Designing a nanobody against an ABM domain-containing protein

The target was an ABM domain-containing protein from Actinomycetota.

Target sequence: MFMDKVTTTRDAAEDVWRESRLLDDPPDSLLALLSWEEDGQVTTVSVWESAADRGQVAADRMLPLFERGVLGERHGSPHPVETVRIYLRP

Starting nanobody, numbered sequentially rather than by an antibody scheme: QVQLQESGGGLVQPGGSLRLSCAASGDISRIDVLGWYRQSPGKQRELVATITDGGGTNHVYSVKGRFTISRENAKNAWYLQMNSLKPEDTGVYYCHAFFWDYGHSWGQGTQVTVSS

Folding the sequences together gives this model.
């Protein structure tokens, strides 16, 4: 599993969610997505089956939006973590 | 933010080859999509090829079979091998690092000129 954590403006986060359709049509490789606002910014944690799966979704969904100018300027930095443990209550 | 610098451009005859290199200032192993774009005179910048973190590649139809993108994570670099060059391949070539939704970086560009 691969975890990504990013902090962006609220508008930047909402643009991604709307345009990528991650919440409306989640890819099978997206295991969890958590998002919250703190200190006027939005932090999003996403958990993926693998980093490669996340990269493929970036190529398939996000890069075309960037090329068409749909996405605005972005300044968030990903903070990938190689070791992820998830507990889901049965 | 990762800083990028292209090299390997130049003047070449039709049918010739060039290998472009992009050197990054930091670790590229977790950049989502590495790419090459080009801008021909009087045209908009266009995608040429991409390589993902997992190693999947894509090449636009006009260069498929002639150009090959590759990466060397240990050197923080990726490359565009350009074979069978044609005059229509002339342009400024830019490397590009795409971070999912959080940012991107462009190189400054390197000129490729294919002419007799």
């Amino acid at each position: 599993m691969f975890m990504d954590k990013v902090t962006t403006t609220r508008d930047a986060a909402e643009d991604v969610w709307r345009e990528s359709r991650l919440l409306d049509d989640p890819p099978d490789s997206l295991l969890a997505l958590l998002s919250w606002e703190e200190d006027g910014q939005v932090t999003t944690v996403s958990v993926w089956e693998s980093a490669a799966d996340r990269g493929q979704v970036a190529a398939d969904r996000m890069l075309p939006l960037f090329e068409r100018g749909v996405l605005g300027e972005r300044h968030g930095s990903p903070h990938p973590v190689e070791t992820v443990r998830i507990y889901l209550r049965p | 933010q990762v800083q990028l610098q292209e090299s390997g451009g130049g003047l070449v005859q039709p049918g010739g080859s060039l290998r472009l290199s992009c050197a990054a200032s930091g670790d590229i192993s977790r950049i989502d999509v590495l790419g090459w774009y080009r801008q021909s005179p009087g045209k908009q910048r266009e995608l040429v090829a991409t390589i993902t973190d997992g190693g999947g590649t894509n090449h636009v139809y006009s260069v498929k079979g002639r150009f090959t993108i590759s990466r060397e994570n240990a050197k923080n670099a990726w490359y565009l091998q350009m074979n069978s060059l044609k005059p229509e391949d002339t342009g400024v070539y830019y490397c590009h690092a795409f971070f999912w939704d959080y940012g991107h970086s462009w190189g400054q560009g390197t000129q490729v000129t294919v002419s007799s």

All structures and binding effects described here were predicted by computation, not measured in a laboratory.

The first variant was D53N+H104N. Binder D53, in CDR2, grazed target A51 and A52, while H104, in CDR3, lay against target F66. The pair was expected to enhance affinity and became the running best. N53 formed a hydrogen bond to the target's A51 backbone, N104 kept the F66 contact, and binder W100 gained a backbone hydrogen bond to target R74. The added bonds may have helped, although neither substitution was tried alone.

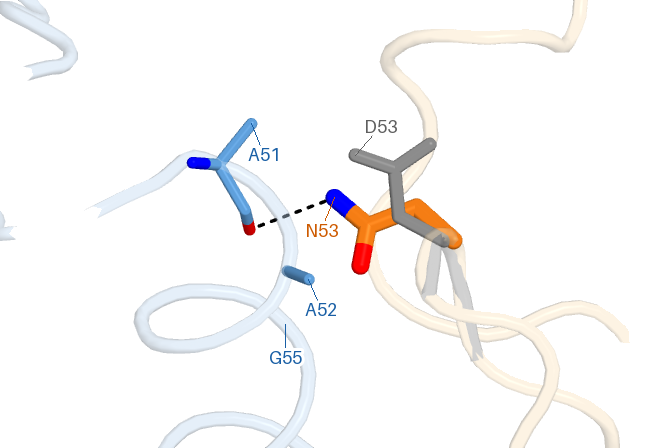
D53N near target A51, A52 and G55, with the old side chain gray, the new one orange and target residues blue. Throughout, dashed lines are the polar contacts of just the one model drawn; some don't hold up in repeat predictions, and the text doesn't count them.

Next came R30K+G54V+F98L+D101R. Binder R30 in CDR1 touched target P80, G54 brushed target A52, F98 rested on target M62, L63 and F66, and D101 formed salt bridges with target R54 and R74. The modelled interaction became much weaker, with no reliable placement of the binder. Putting a positive charge beside two arginines and shrinking a hydrophobic anchor were both plausible causes.

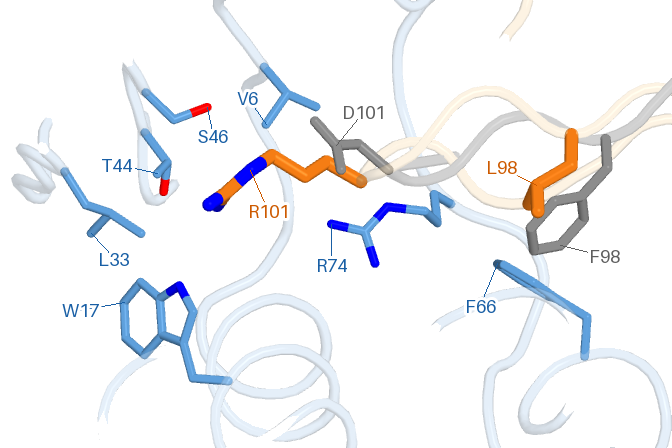
D101R and F98L with target residues including V6, F66 and R74.

V33Y altered a CDR1 valine that sat against target A58 and A59. This substitution was expected to reduce affinity sharply, and the complex could not be modelled with confidence. The helix surface there probably left too little room for a tyrosine ring.

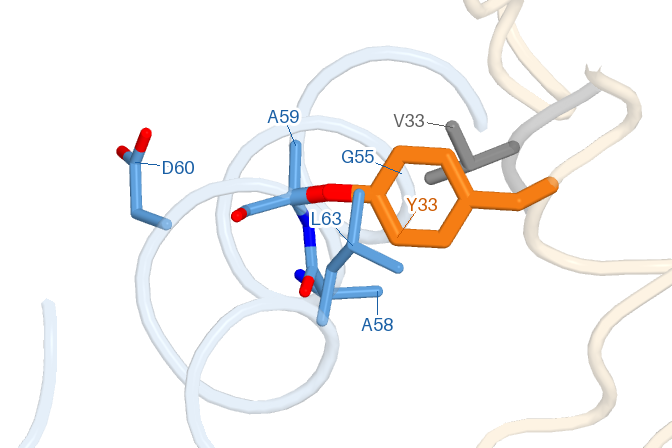
V33Y beside target G55, A58, A59 and L63.

In D32L+W100Y+D101S+Y102G, binder D32 and D101 had supplied salt bridges, both reaching target R54. W100 had contacted target L22, W48, R54, V57, A58 and M62, and Y102 had covered target H75, G76 and P78. Predicted affinity fell steeply. The salt bridges vanished, Y100 lay against target D4 and P78 instead, and G102 only skimmed target R74. Losing the tryptophan's hydrophobic seat may have mattered, among several simultaneous losses.

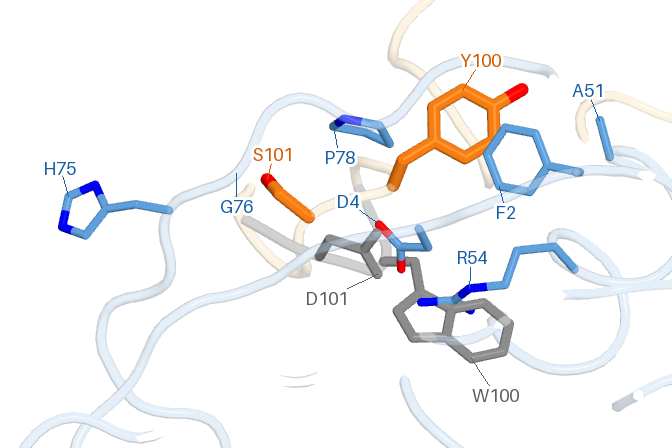
W100Y and D101S near target D4, R54, G76 and P78, with the old binder laid onto the new pose.

F98T+W100Y changed two CDR3 aromatics that met the target on either side of its M62. The modelled interaction was far weaker, and no dependable pose emerged. Smaller, more polar side chains presumably covered this hydrophobic patch poorly.

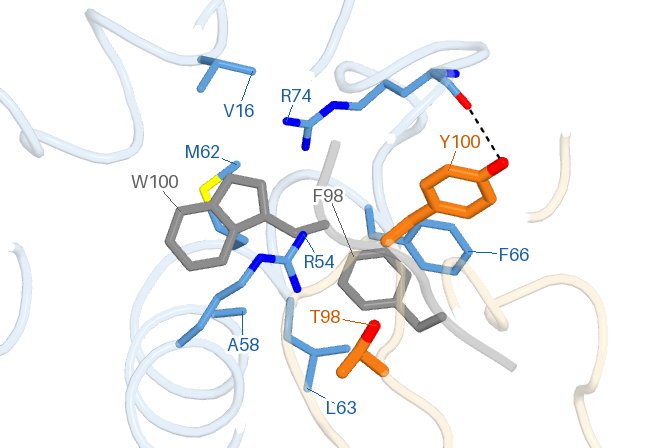
W100Y and F98T with target R54, A58, M62, L63 and F66.

T52L replaced a CDR2 threonine in slight contact with target G55, Q56 and A59. It was expected to reduce affinity. Leucine leaned on Q56 and A59, but binder W100 lost its backbone bond to target R74, and the contact with target V6 passed from binder D101 to Y102. The extra bulk may have nudged CDR3 out of position.

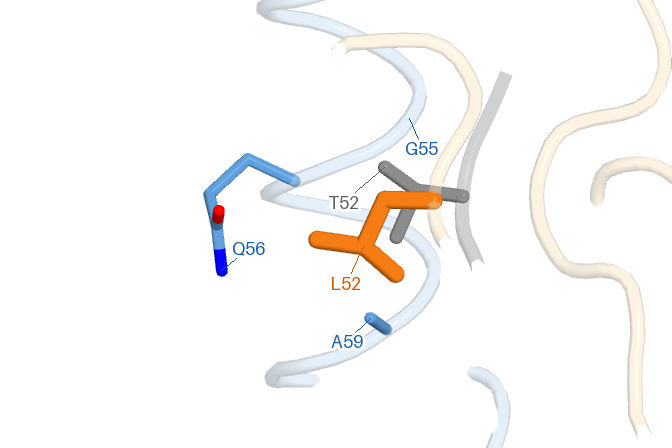
T52L beside target G55, Q56 and A59.

D32G+V33F+N53F+Y102G involved the binder's contacts with target R54, the A58 and A59 surface, the A51 backbone and the H75 to P78 loop, respectively. Modelled binding weakened greatly, leaving the binder's position uncertain. A ring at position 33 may again have crowded the helix, though the other substitutions could also have contributed.

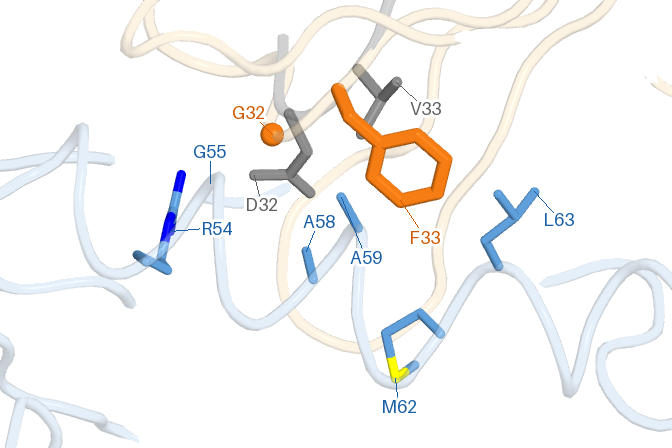
V33F and D32G near target R54, G55, A58 and A59.

G103R added a long, charged side chain to CDR3, where glycine had scarcely reached target R74. Predicted affinity was essentially unchanged, so the running best stood. The arginine only grazed target E73, apparently too peripheral to form a useful salt bridge.

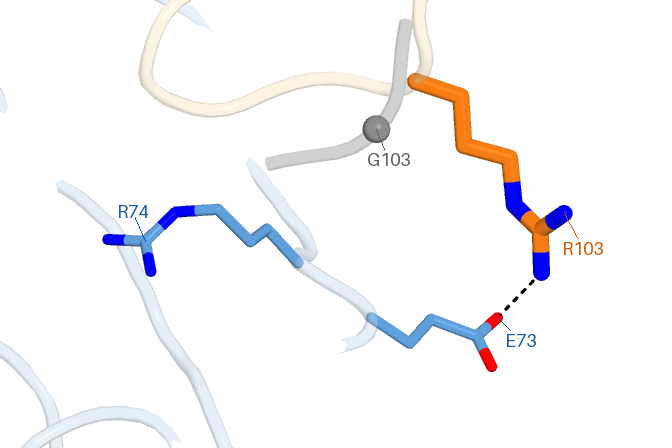
G103R near target E73 and R74.

R30K was then tried alone, at the CDR1 position touching target P80. The modelled interaction got stronger, and this variant became the running best. Lysine made no persistent target contact, and binder Y102 lost its contact with target H75, so the contacts did not explain the gain.

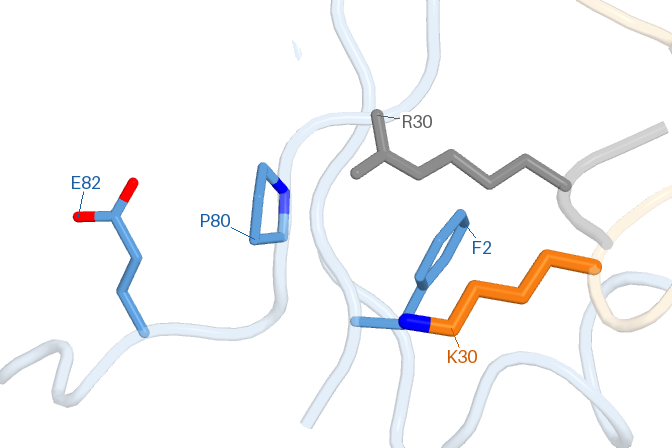
R30K with target F2, P80 and E82.

N58S+D101N paired two sites. Binder N58 had no regular target contact, while D101 touched target V6 and formed a salt bridge with R74 but lay near the like-charged D4. Little change in affinity was expected, and the pair was not kept. N101 retained the V6 contact, and relief of repulsion may have offset the lost salt bridge.

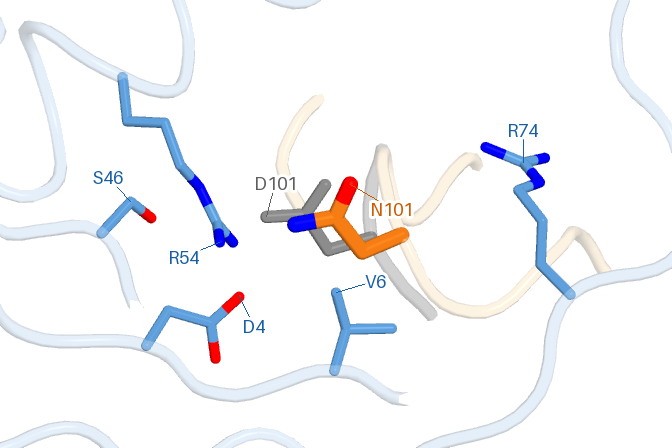
D101N among target D4, V6, R54 and R74.

L34M+G56T+N58S+D101N repeated that pair and changed binder L34 and G56, neither of which had consistently touched the target. This set was expected to enhance affinity, and all four substitutions entered the running best. Binder T56 contacted and hydrogen-bonded to target Q56, N101 now hydrogen-bonded to target D4, and M34 and S58 stayed clear. Since the pair alone had been neutral, the gain probably required G56T, L34M or both, with threonine offering the more visible explanation.

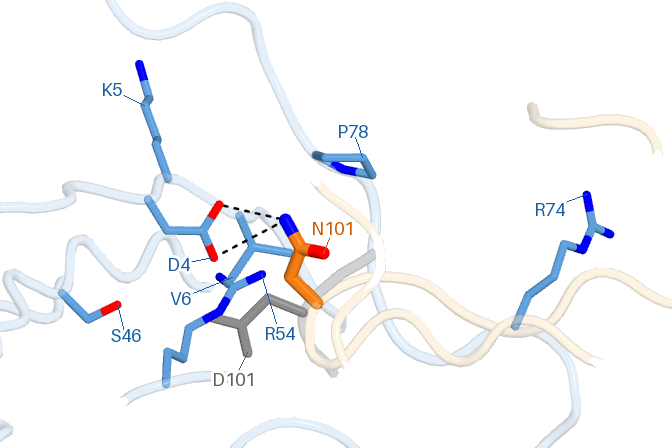
D101N with target D4, K5, V6, R54 and R74.

Y102L+N104Y addressed the CDR3 stretch alongside a target loop. Binder Y102 shared a backbone hydrogen bond with target H75 and lay over G76 and P78, while N104 touched target F66 and bonded twice to the E73 backbone. The modelled interaction got weaker. L102 kept the H75 bond, but Y104 merely rested on F66 and E73. Losing both E73 bonds was a likely cost, suggesting that the short amide suited this exposed backbone.

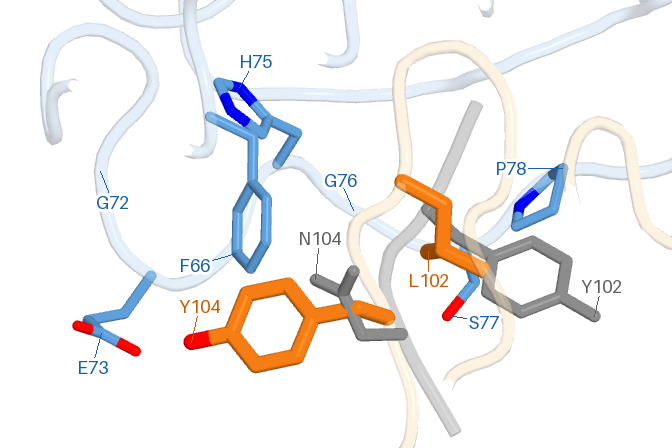
Y102L and N104Y along target F66, E73, H75, S77 and P78.

N53R+W100R put arginines in place of the binder's hydrogen-bond partner for target A51 and its broadly contacting tryptophan. A large drop in affinity was predicted, and no trustworthy complex formed. A positive charge probably suited neither the hydrophobic site around target W48 nor the neighbouring R54.

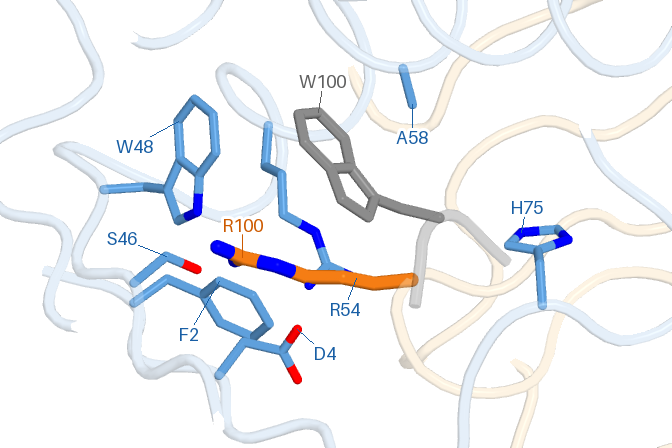
W100R near target W48, R54 and A58, with the variant laid onto the earlier design's pose.

In D32S+T52D+Y102D+N104L, the original binder residues had engaged target R54, G55, the loop around G76 and the E73 backbone, respectively. The variant was expected to reduce affinity severely and could not be placed reliably. It removed a salt bridge partner, an aromatic ring and a hydrogen-bonding amide together, so no single cause could be identified.

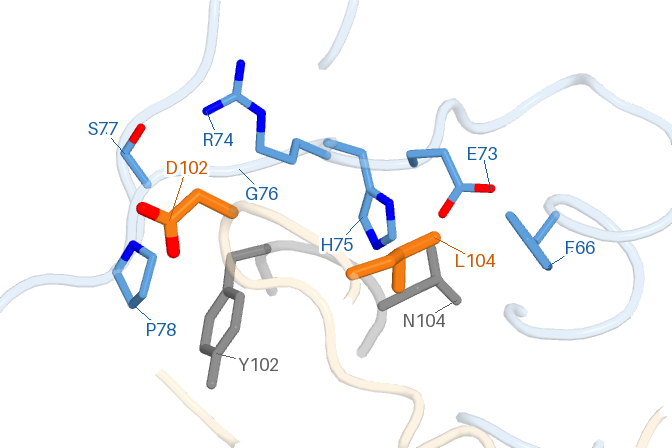
Y102D and N104L near target F66, E73, G76 and P78, with the variant laid onto the earlier design's pose.

W100I+N104I exchanged the binder's tryptophan beside target W48 and its asparagine beside target E73 for isoleucines. The modelled interaction became much weaker. I100 still touched target R54, A58 and M62 but no longer reached L22, W48 or V57. I104 touched target L63 and made no E73 bonds, and binder W106 left target F66. Hydrophobicity alone apparently could not replace size and hydrogen bonding.

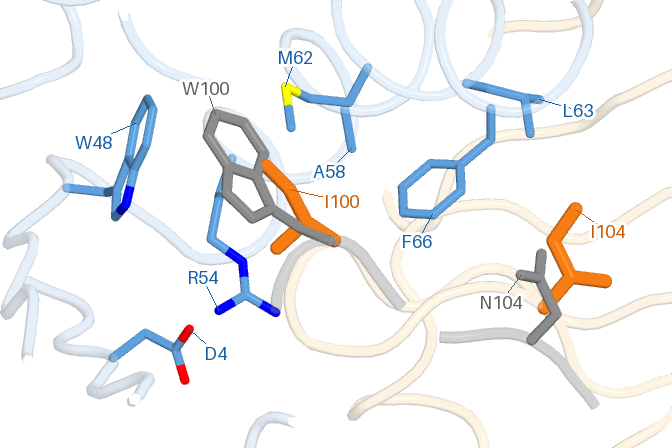
W100I and N104I with target W48, R54, M62, L63 and F66.

N53R by itself replaced the binder amide bonded to the target's A51 backbone. It was expected to reduce affinity. Arginine touched A51 without the hydrogen bond and sat near target R54, suggesting charge repulsion. The decline was milder than with N53R+W100R, implying that W100R had done additional harm.

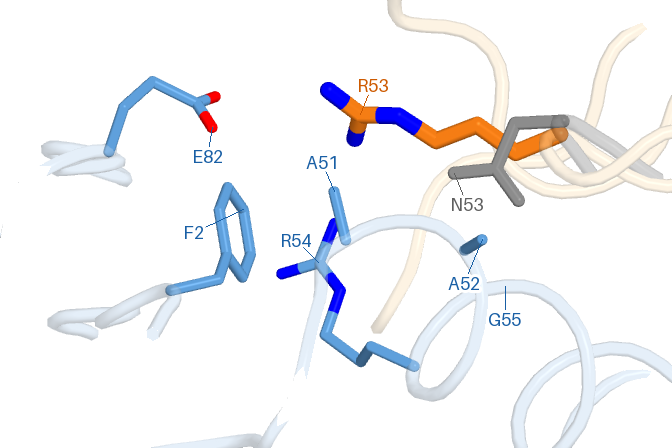
N53R near target A51, A52 and R54.

F98Y+Y102L+G103A+N104E changed four CDR3 residues. Binder F98 had contacted target M62, L63, F66 and H75, while the other three ran along the target's E73 to P78 loop. Predicted binding was far weaker, without a credible pose. A hydroxyl in the hydrophobic patch or a glutamate beside target E73 could have been responsible.

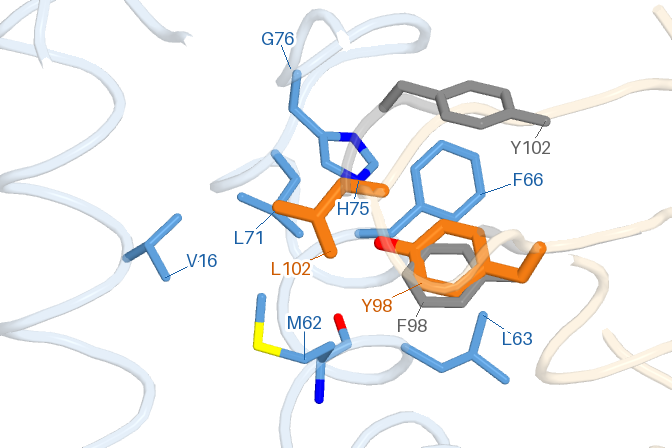
Y102L and F98Y near target M62, F66, H75 and G76, with the variant laid onto the earlier design's pose.

The best design overall was R30K+L34M+D53N+G56T+N58S+D101N+H104N. Its interface was modelled with confidence, and it was predicted to bind much more strongly than the starting nanobody.

Final sequence: QVQLQESGGGLVQPGGSLRLSCAASGDISKIDVMGWYRQSPGKQRELVATITNGGTTSHVYSVKGRFTISRENAKNAWYLQMNSLKPEDTGVYYCHAFFWNYGNSWGQGTQVTVSS

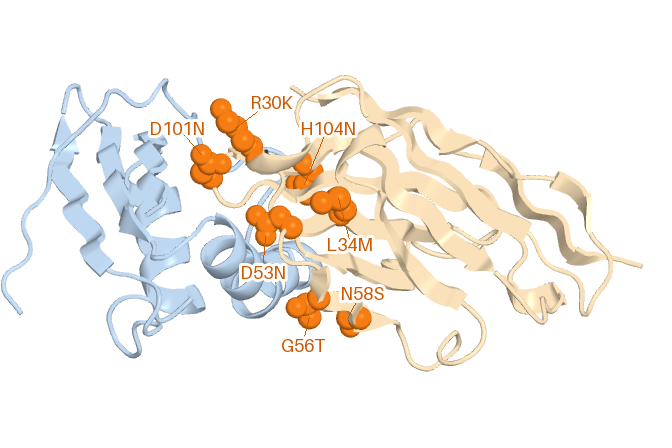
The final complex, with the target pale blue, the binder pale orange and side chains that differ from the start as orange spheres.

For this target, the predictions favored an aromatic CDR3 core: binder W100 in the site bounded by target L22, W48, V57 and M62, F98 against target L63 and F66, and Y102 over target G76 and P78. Every variant that altered these residues fared worse, although each carried several substitutions. Around the core, they favored compact polar side chains, with binder N53, T56, N101 and N104 hydrogen-bonding to target A51, Q56, D4 and E73, respectively. The best model also retained binder D32 against target R54, while framework Y37 engaged target E67, and R45 and W106 engaged target E73. Lysine was preferred to arginine at binder position 30, for unclear reasons. The predictions argued against extra bulk at binder positions 33 and 52, positive charge near target R54, and giving up the hydrogen bonds to the target's E73 backbone.